# Substitutions in a minibinder for a nucleotidyltransferase family protein

The target is a nucleotidyltransferase family protein from the PVC group.

Target sequence: MTETELLVDCLCRLETAGIDYMLVGSMAGNYWGVPRSTHNIDFVIEYDETQVDAIVEAFQDDFFIQQISVAPGLRPPRQFNALDNRSALKVDFFRIAGDEYEFERFGRRKRITLFDQPAWIATAEDVLLQKLRWHTISPTDRQ

Starting binder sequence: MTKEEFFRLLNGSRERIRAFIRELLRHPKVTPPAREILEFLEEHIEDGPTREFIQILWVIKRLLQ

The predicted pose of the binder on its target:
């Protein structure tokens, strides 16, 4: 299973389970033509304690994921992962943080079709802004 | 204009890159996150990596069309 096939598979599972999510990171950057540094599959999601079992159920048939992994994501550092048993590729999930920017970014997410699969994606602006926050643009050209 | 023409216009001139950043900042469709990006680029234009700056400006330009 390729990274692209895994991405589509994850999108389908999230859509079917009705989980509120947004594709972020390198895959979202690739869609928008933004310079990228990794090939990770990253999602921001919104969930509460009542949805933990639904998240696990959506992925557990082909992924290593357990309630003990997903429930701690409700608290800082607000993250968990799922390991695809077929490819050994990792998918990272980040729960929306409590700050105002994180909620605004999630509200700006765009509806797209990606490889014939409906998806929610972070806007190009928010992908760029997050890249700038994570990578200091170093002076390399003083012309 | 093509991406190649855009790069050719701005490459090698921090003055032209700065002028284009300022032009985009006046664009009526610029969003708050795009404004933050453009302000960051303007702040660092004197010593930042010009090729990356031009690439970011190309992406923003297309979004404002």
């Amino acid at each position: 299973m390729t990274e692209t096939e895994l991405l589509v598979d994850c999108l389908c599972r999230l859509e079917t389970a009705g989980i509120d999510y947004m594709l972020v990171g390198s895959m979202a950057g690739n869609y928008w033509g933004v310079p990228r540094s990794t090939h990770n599959i990253d999602f921001v999601i919104e969930y509460d304690e009542t949805q933990v079992d639904a998240i696990v159920e959506a992925f557990q048939d082909d992924f290593f994921i357990q309630q003990i992994s997903v429930a701690p994501g409700l608290r800082p550092p607000r993250q968990f992962n799922a390991l695809d048993n077929r490819s050994a590729l990792k998918v990272d999930f980040f729960r929306i943080a409590g700050d105002e920017y994180e909620f605004e970014r999630f509200g700006r997410r765009k509806r797209i079709t990606l490889f014939d699969q409906p998806a929610w994606i972070a806007t190009a602006e928010d992908v760029l802004l997050q890249k700038l926050r994570w990578h200091t643009i170093s002076p390399t050209d003083r012309q | 204009m093509t991406k190649e023409e855009f790069f050719r216009l701005l490459n090698g001139s921090r003055e032209r890159i700065r002028a284009f950043i300022r032009e985009l900042l006046r664009h009526p469709k610029v969003t708050p996150p795009a404004r933050e990006i453009l302000e960051f680029l303007e702040e660092h234009i004197e010593d930042g990596p010009t090729r990356e700056f031009i690439q970011i400006l190309w992406v923003i330009k297309r979004l404002l069309q």

All structures and outcomes here come from computation, and none has been measured in an experiment.

## 1. What happens when the binder takes R14H and L63E?

Predicted affinity is lower than for the starting design. R14H shortens a basic side chain in the binder's second helix, and L63E puts a charge in place of a leucine in its fourth. Neither design settles reliably on the target, so contacts cannot explain the drop, and the start remains the best design so far.

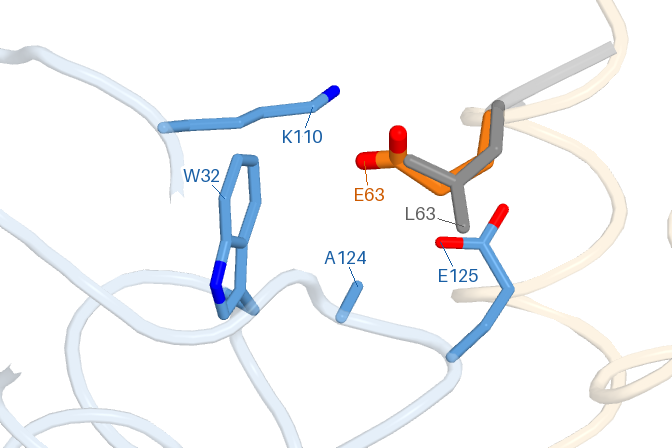
L63E is shown with target W32, K110, A124 and E125, with the old side chain in gray, the new one in orange and target residues in blue. Only one of the repeated predictions is pictured each time, with dashes for its possible hydrogen bonds; some don't hold up in repeat predictions, and the text doesn't count them.

## 2. What does R14P do on its own?

It leaves predicted affinity about the same and is not kept. Proline removes a positive charge and tends to disrupt helices, but with the binder's placement uncertain both before and after, this says little about position 14.

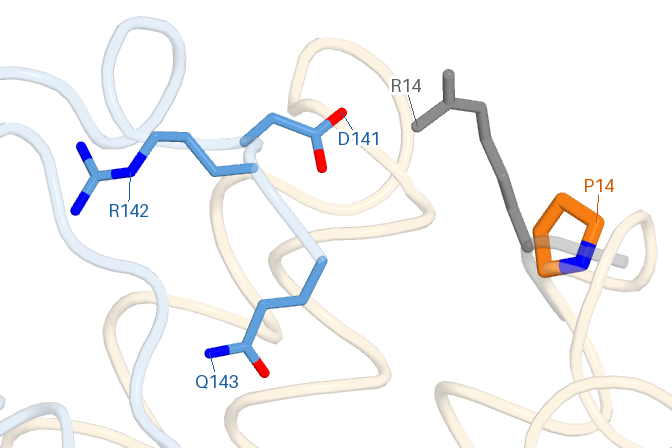
R14P is shown with target D141, R142 and Q143.

## 3. How do R14N, I37V, E46N and E52A fare together?

This candidate has lower predicted affinity and is set aside. It removes charges from the binder's second helix, a loop and the fourth helix, and trims an isoleucine in the third helix. There is still no dependable binding arrangement from which to read a cause.

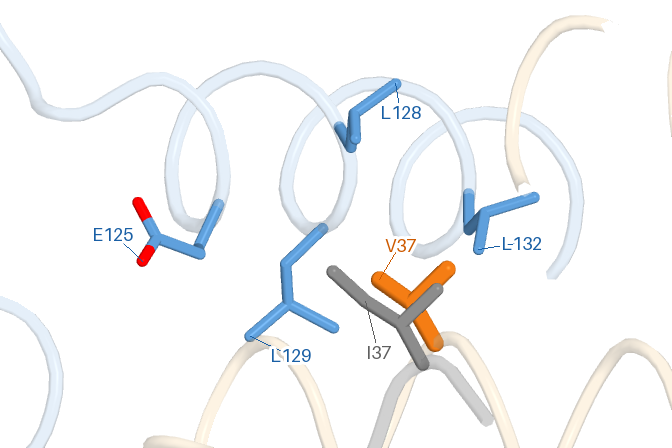
I37V is shown with target E125, L128, L129 and L132.

## 4. What comes of pairing P33T with F40M?

Predicted affinity is essentially unchanged. In the binder's third helix, a rigid proline becomes a small polar threonine and an aromatic ring becomes a flexible methionine. The model still cannot place the binder with confidence, and the starting design stays.

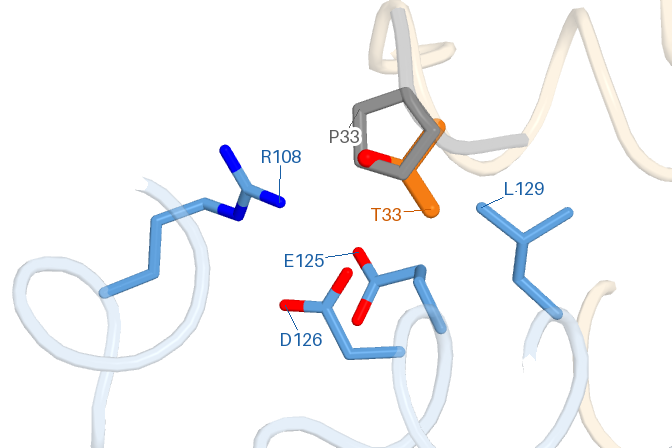
P33T is shown with target R108, E125, D126 and L129.

## 5. What is the effect of E36F, P49G, V59A and L63M?

The result is lower predicted affinity, so none is carried forward. The binder trades a charge for an aromatic ring in its third helix, gains a more flexible loop, and has two nonpolar side chains altered in its fourth helix. Its position on the target remains unresolved, leaving the loss unexplained.

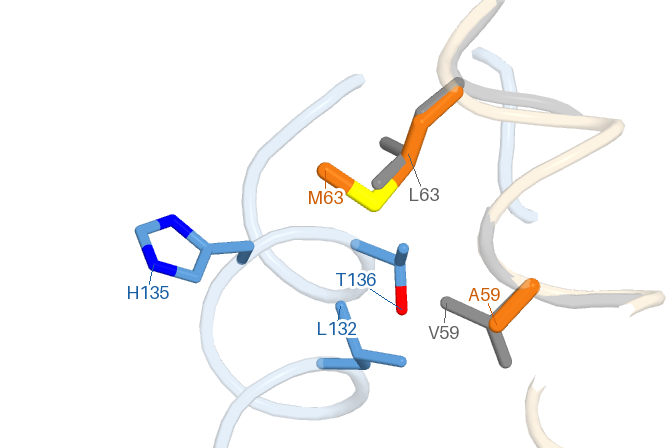
L63M and V59A are shown with target L132, H135 and T136, with the old binder laid onto the new pose.

## 6. Where do R26S, I37V, F40M and K61Y take the design?

Predicted affinity is far higher, and this candidate becomes the best design so far. For the first time the binder has a well-defined position. In its third helix, V37 rests against target L128, L129 and L132, and M40 also meets L132. These leucines form a nonpolar patch on a target helix, a natural partner for valine and methionine.

Binder S26, in the second helix, and Y61, in the fourth, make no lasting contact with the target, though they could act through the binder's fold. I37V and F40M each appeared earlier, in other company, without a gain, so no single substitution can be credited.

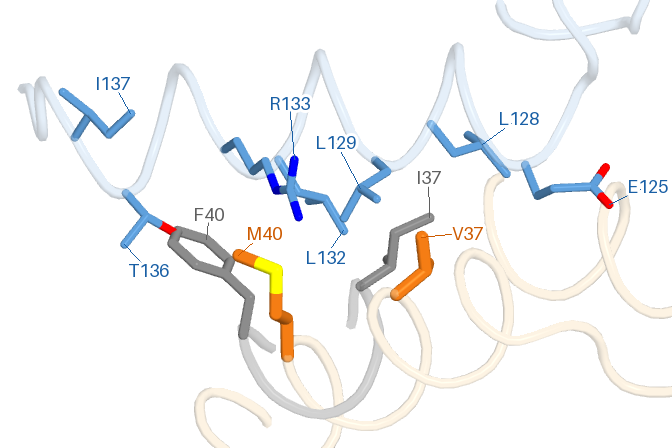
I37V and F40M are shown with target E125, L128, L129, L132, R133, T136 and I137.

## 7. How does the binder respond to A34G and I60T?

Predicted affinity is far lower, and the binder loses its defined position, so both are dropped. Binder A34, in the third helix, only grazed target E125, while I60, in the fourth, lay against target L128. A smaller, polar threonine would plausibly cover that leucine poorly. Glycine can also loosen a helix, and this candidate does not separate the two effects.

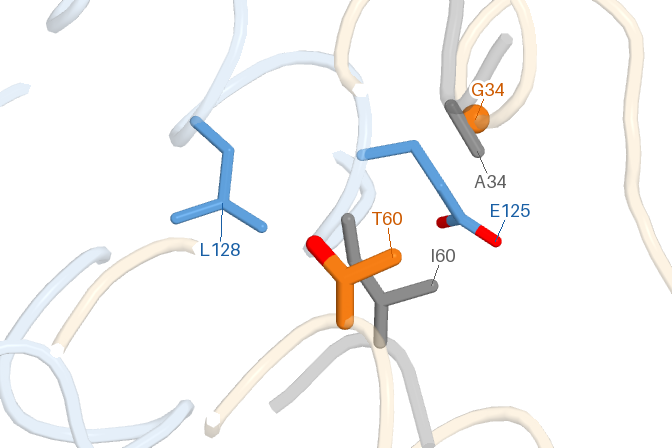
I60T and A34G are shown with target E125 and L128.

## 8. What difference does V59I make?

It gives higher predicted affinity and joins the best design so far. Binder V59, in the fourth helix, already touched target L128. Isoleucine keeps that contact and also reaches V34 in a target loop. Since this is the only substitution, the gain belongs to it, probably because the extra carbon helps fill a nonpolar gap between the target's helix and loop.

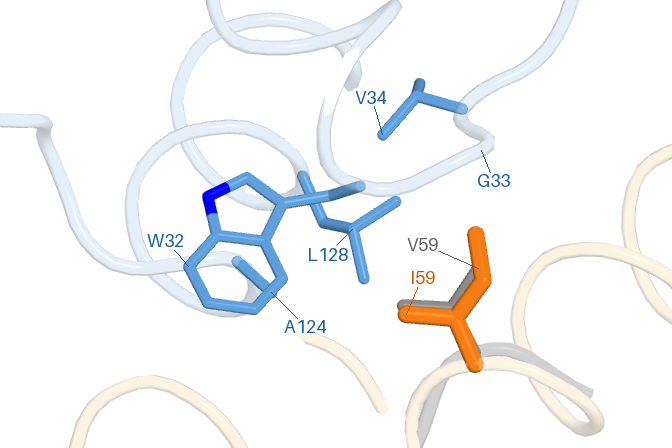
V59I is shown with target W32, G33, V34, A124 and L128.

## 9. What do P33T and L41V do in this setting?

Predicted affinity is higher again, and both third-helix substitutions are kept. Binder P33 lay against target R108, E125 and D126, and threonine retains the acidic pair while losing R108. Its hydroxyl may suit these polar surroundings, although no hydrogen bond from it is seen. At binder position 41, leucine sat against target L132, which valine only brushes. The contacts thin out, so they do not explain the gain or show which substitution supplies it.

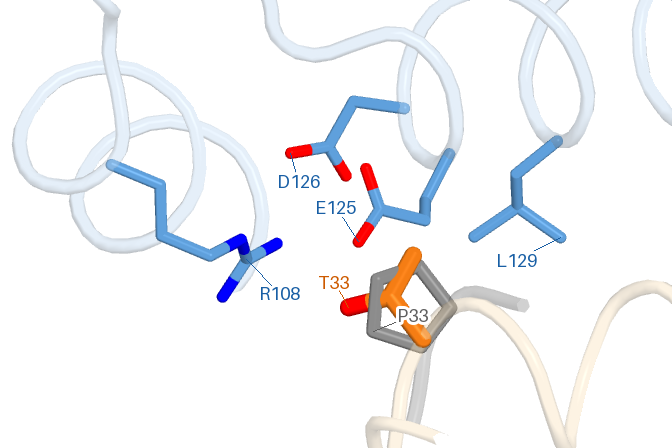
P33T is shown with target R108, E125, D126 and L129.

## 10. Do R14K and P49A matter?

Predicted affinity stays about level, and the best design so far is retained. Binder position 14 has no persistent target contact as either arginine or lysine. In a binder loop, P49 touched target I137, and alanine gives that up. The contact therefore seems to contribute little.

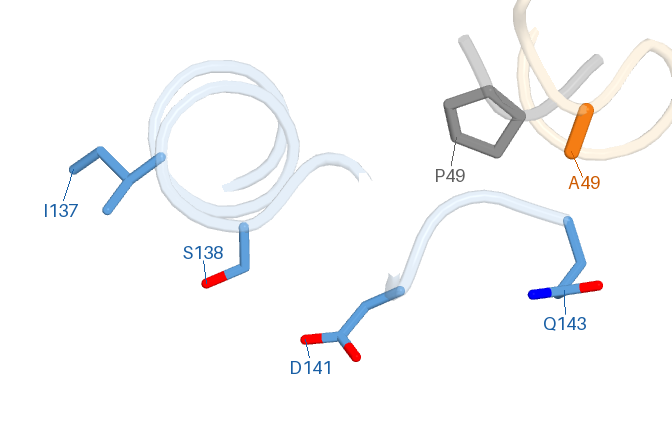
P49A is shown with target I137, S138, D141 and Q143.

## 11. What follows from A34Y, H44M, G48Y and T50Y?

This candidate has far lower predicted affinity and no reliable placement, and it is discarded. Binder H44, G48 and T50, running from the third helix through a loop into the fourth, had no stable target contacts, and A34 only skimmed target E125. A tyrosine may be too bulky at position 34, or replacing the loop glycine may strain the backbone, but neither idea is tested alone.

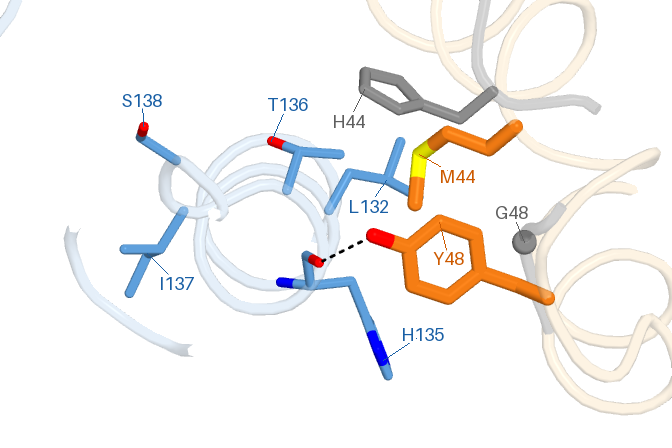
H44M and G48Y are shown with target L132, H135, T136, I137 and S138.

## 12. How does the combination of V41I and I56Y perform?

Predicted affinity is higher, making this the best design so far. At binder position 41, isoleucine turns valine's glancing touch on target L132 into real contact. In the fourth helix, Y56 keeps the contacts that I56 had with target L128 and L132 and adds K131. Binder F53 now meets L132 as well.

A tyrosine ring can lie along both leucines and the hydrocarbon stem of a lysine while leaving its hydroxyl near water. Fuller coverage of the patch is a likely reason for the gain, though the two substitutions cannot be weighed separately.

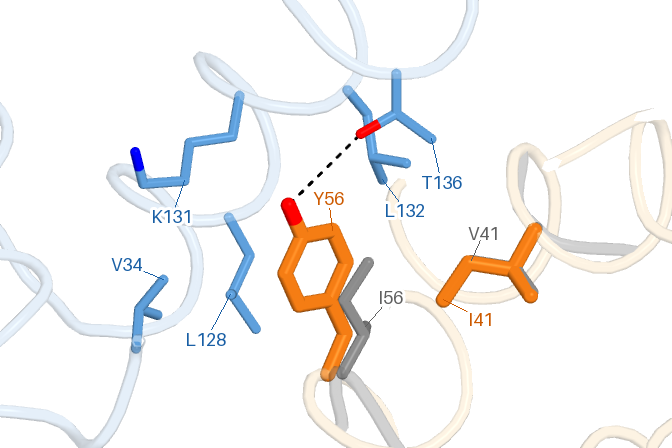
I56Y and V41I are shown with target V34, L128, K131, L132 and T136.

## 13. What happens with T33V, A34H, V37Y and I60M?

Predicted affinity is far lower, the binder can no longer be placed with confidence, and the candidate is dropped. In the best design so far, binder T33 touches target E125, D126 and L129, A34 grazes E125, V37 sits against the leucine patch, and I60 meets L128. Large rings at positions 34 and 37 could crowd this close fit, but the loss cannot be assigned to one substitution.

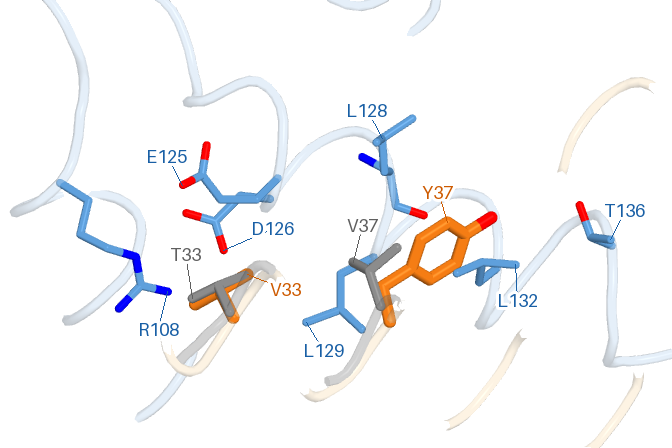
T33V and V37Y are shown with target R108, E125, D126, L128, L129, L132 and T136, with the variant laid onto the earlier design's pose.

## 14. What if the binder carries T33M and I59M?

The pair gives far lower predicted affinity and is not adopted. Binder M33 keeps target E125 and reaches R108, but loses D126 and L129. Binder I59 by now touches target W32, G33, V34 and L128, and methionine exchanges the G33 contact for A124.

Elsewhere, the salt bridge from binder E36 to target R133 disappears. Binder P49 and E52 come against target H135, and Y56 forms a hydrogen bond to it. The longer side chains may shift the binder, with the H135 contacts failing to repay what is lost.

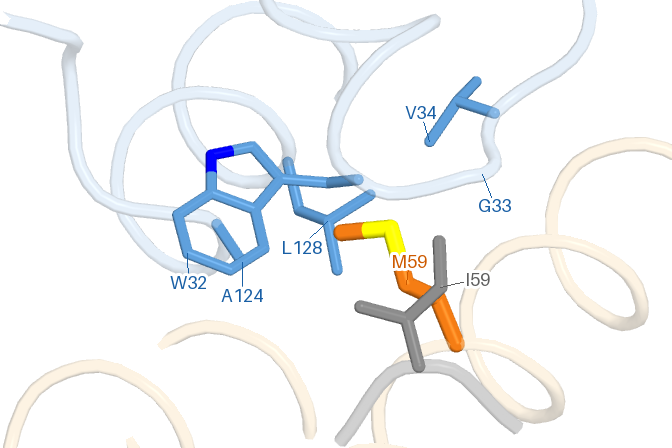
I59M is shown with target W32, G33, V34, A124 and L128.

## 15. What is the result of T33V, A34G, M40A and H44M?

Predicted affinity hardly moves, so the best design so far stands. Binder V33, similar in shape to threonine, keeps target E125, D126 and L129 and adds R108, while G34 grazes E125 as alanine did. Shortening binder M40 to alanine loses target R133 and most of the contact with L132. However, binder M44 now reaches target L132 and H135, and E52 gains a hydrogen bond to H135, so gains may offset losses.

The threonine hydroxyl appears dispensable here. Glycine at position 34 is also tolerated, which points toward I60T as the trouble in candidate 7, although the surrounding sequence differs.

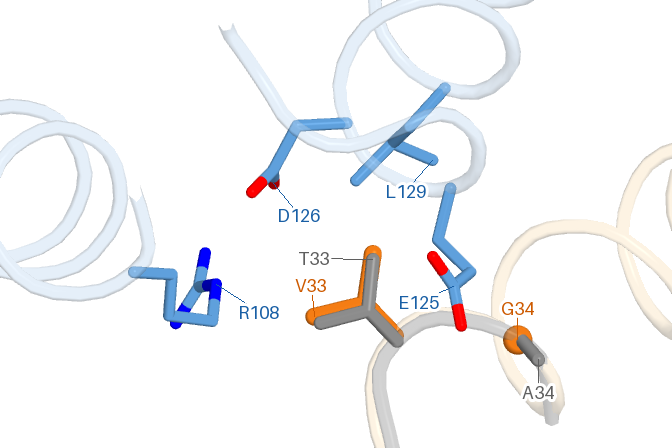
T33V and A34G are shown with target R108, E125, D126 and L129.

## 16. How do T33A and Q55R affect the design?

Predicted affinity is lower, and neither is kept. Binder A33 still touches target E125 but no longer reaches D126 or L129. In the fourth helix, binder Q55 formed a hydrogen bond to the backbone of target G33 and lay against P35, whereas arginine keeps only the P35 contact. Either loss could account for the decline.

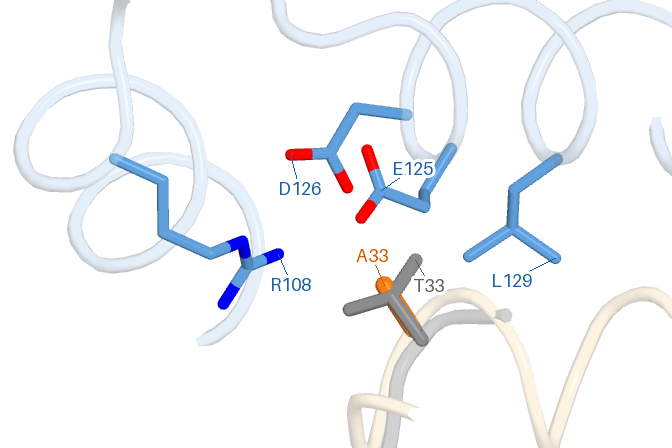
T33A is shown with target R108, E125, D126 and L129.

## Which design is best overall?

Candidate 12 is the best, with a confidently modelled interface and far higher predicted affinity than the start. It carries R26S, P33T, I37V, F40M, L41I, I56Y, V59I and K61Y.

Final binder sequence: MTKEEFFRLLNGSRERIRAFIRELLSHPKVTPTAREVLEMIEEHIEDGPTREFIQYLWIIYRLLQ

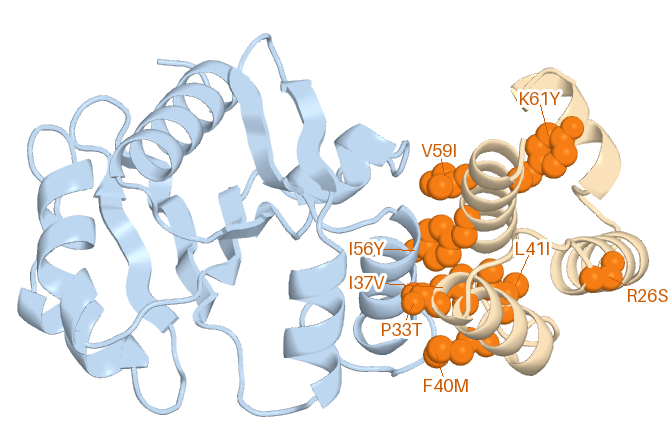
The whole final complex is shown with the target in pale blue, the binder in pale orange and the side chains that differ from the start as orange spheres.

## What does this target want from a binder?

The predictions favor close nonpolar coverage of target L128, L129 and L132 by the binder's third and fourth helices. A compact V37 sits at the center, with M40, I41 and F53 around target L132, an aromatic Y56 extending to target K131, and I60 against target L128. Isoleucine is favored over valine at binder position 59, where it links that leucine to target W32, G33 and V34. Binder L63 covers neighboring target A124.

At the rim, the modelled interface uses polar partners: binder T31 forms a hydrogen bond with target E125, E36 a salt bridge with target R133, and Q55 a hydrogen bond with the backbone of target G33. Binder position 33 seems suited to a small branched side chain, threonine or valine, that reaches target D126 and L129.

The predictions argue against bulky rings at binder positions 34 and 37, a polar residue at 60, methionine at 33 together with 59, and alanine at 33 together with arginine at 55. Each of these warnings comes from substitutions made in combination, so none is established for a single position.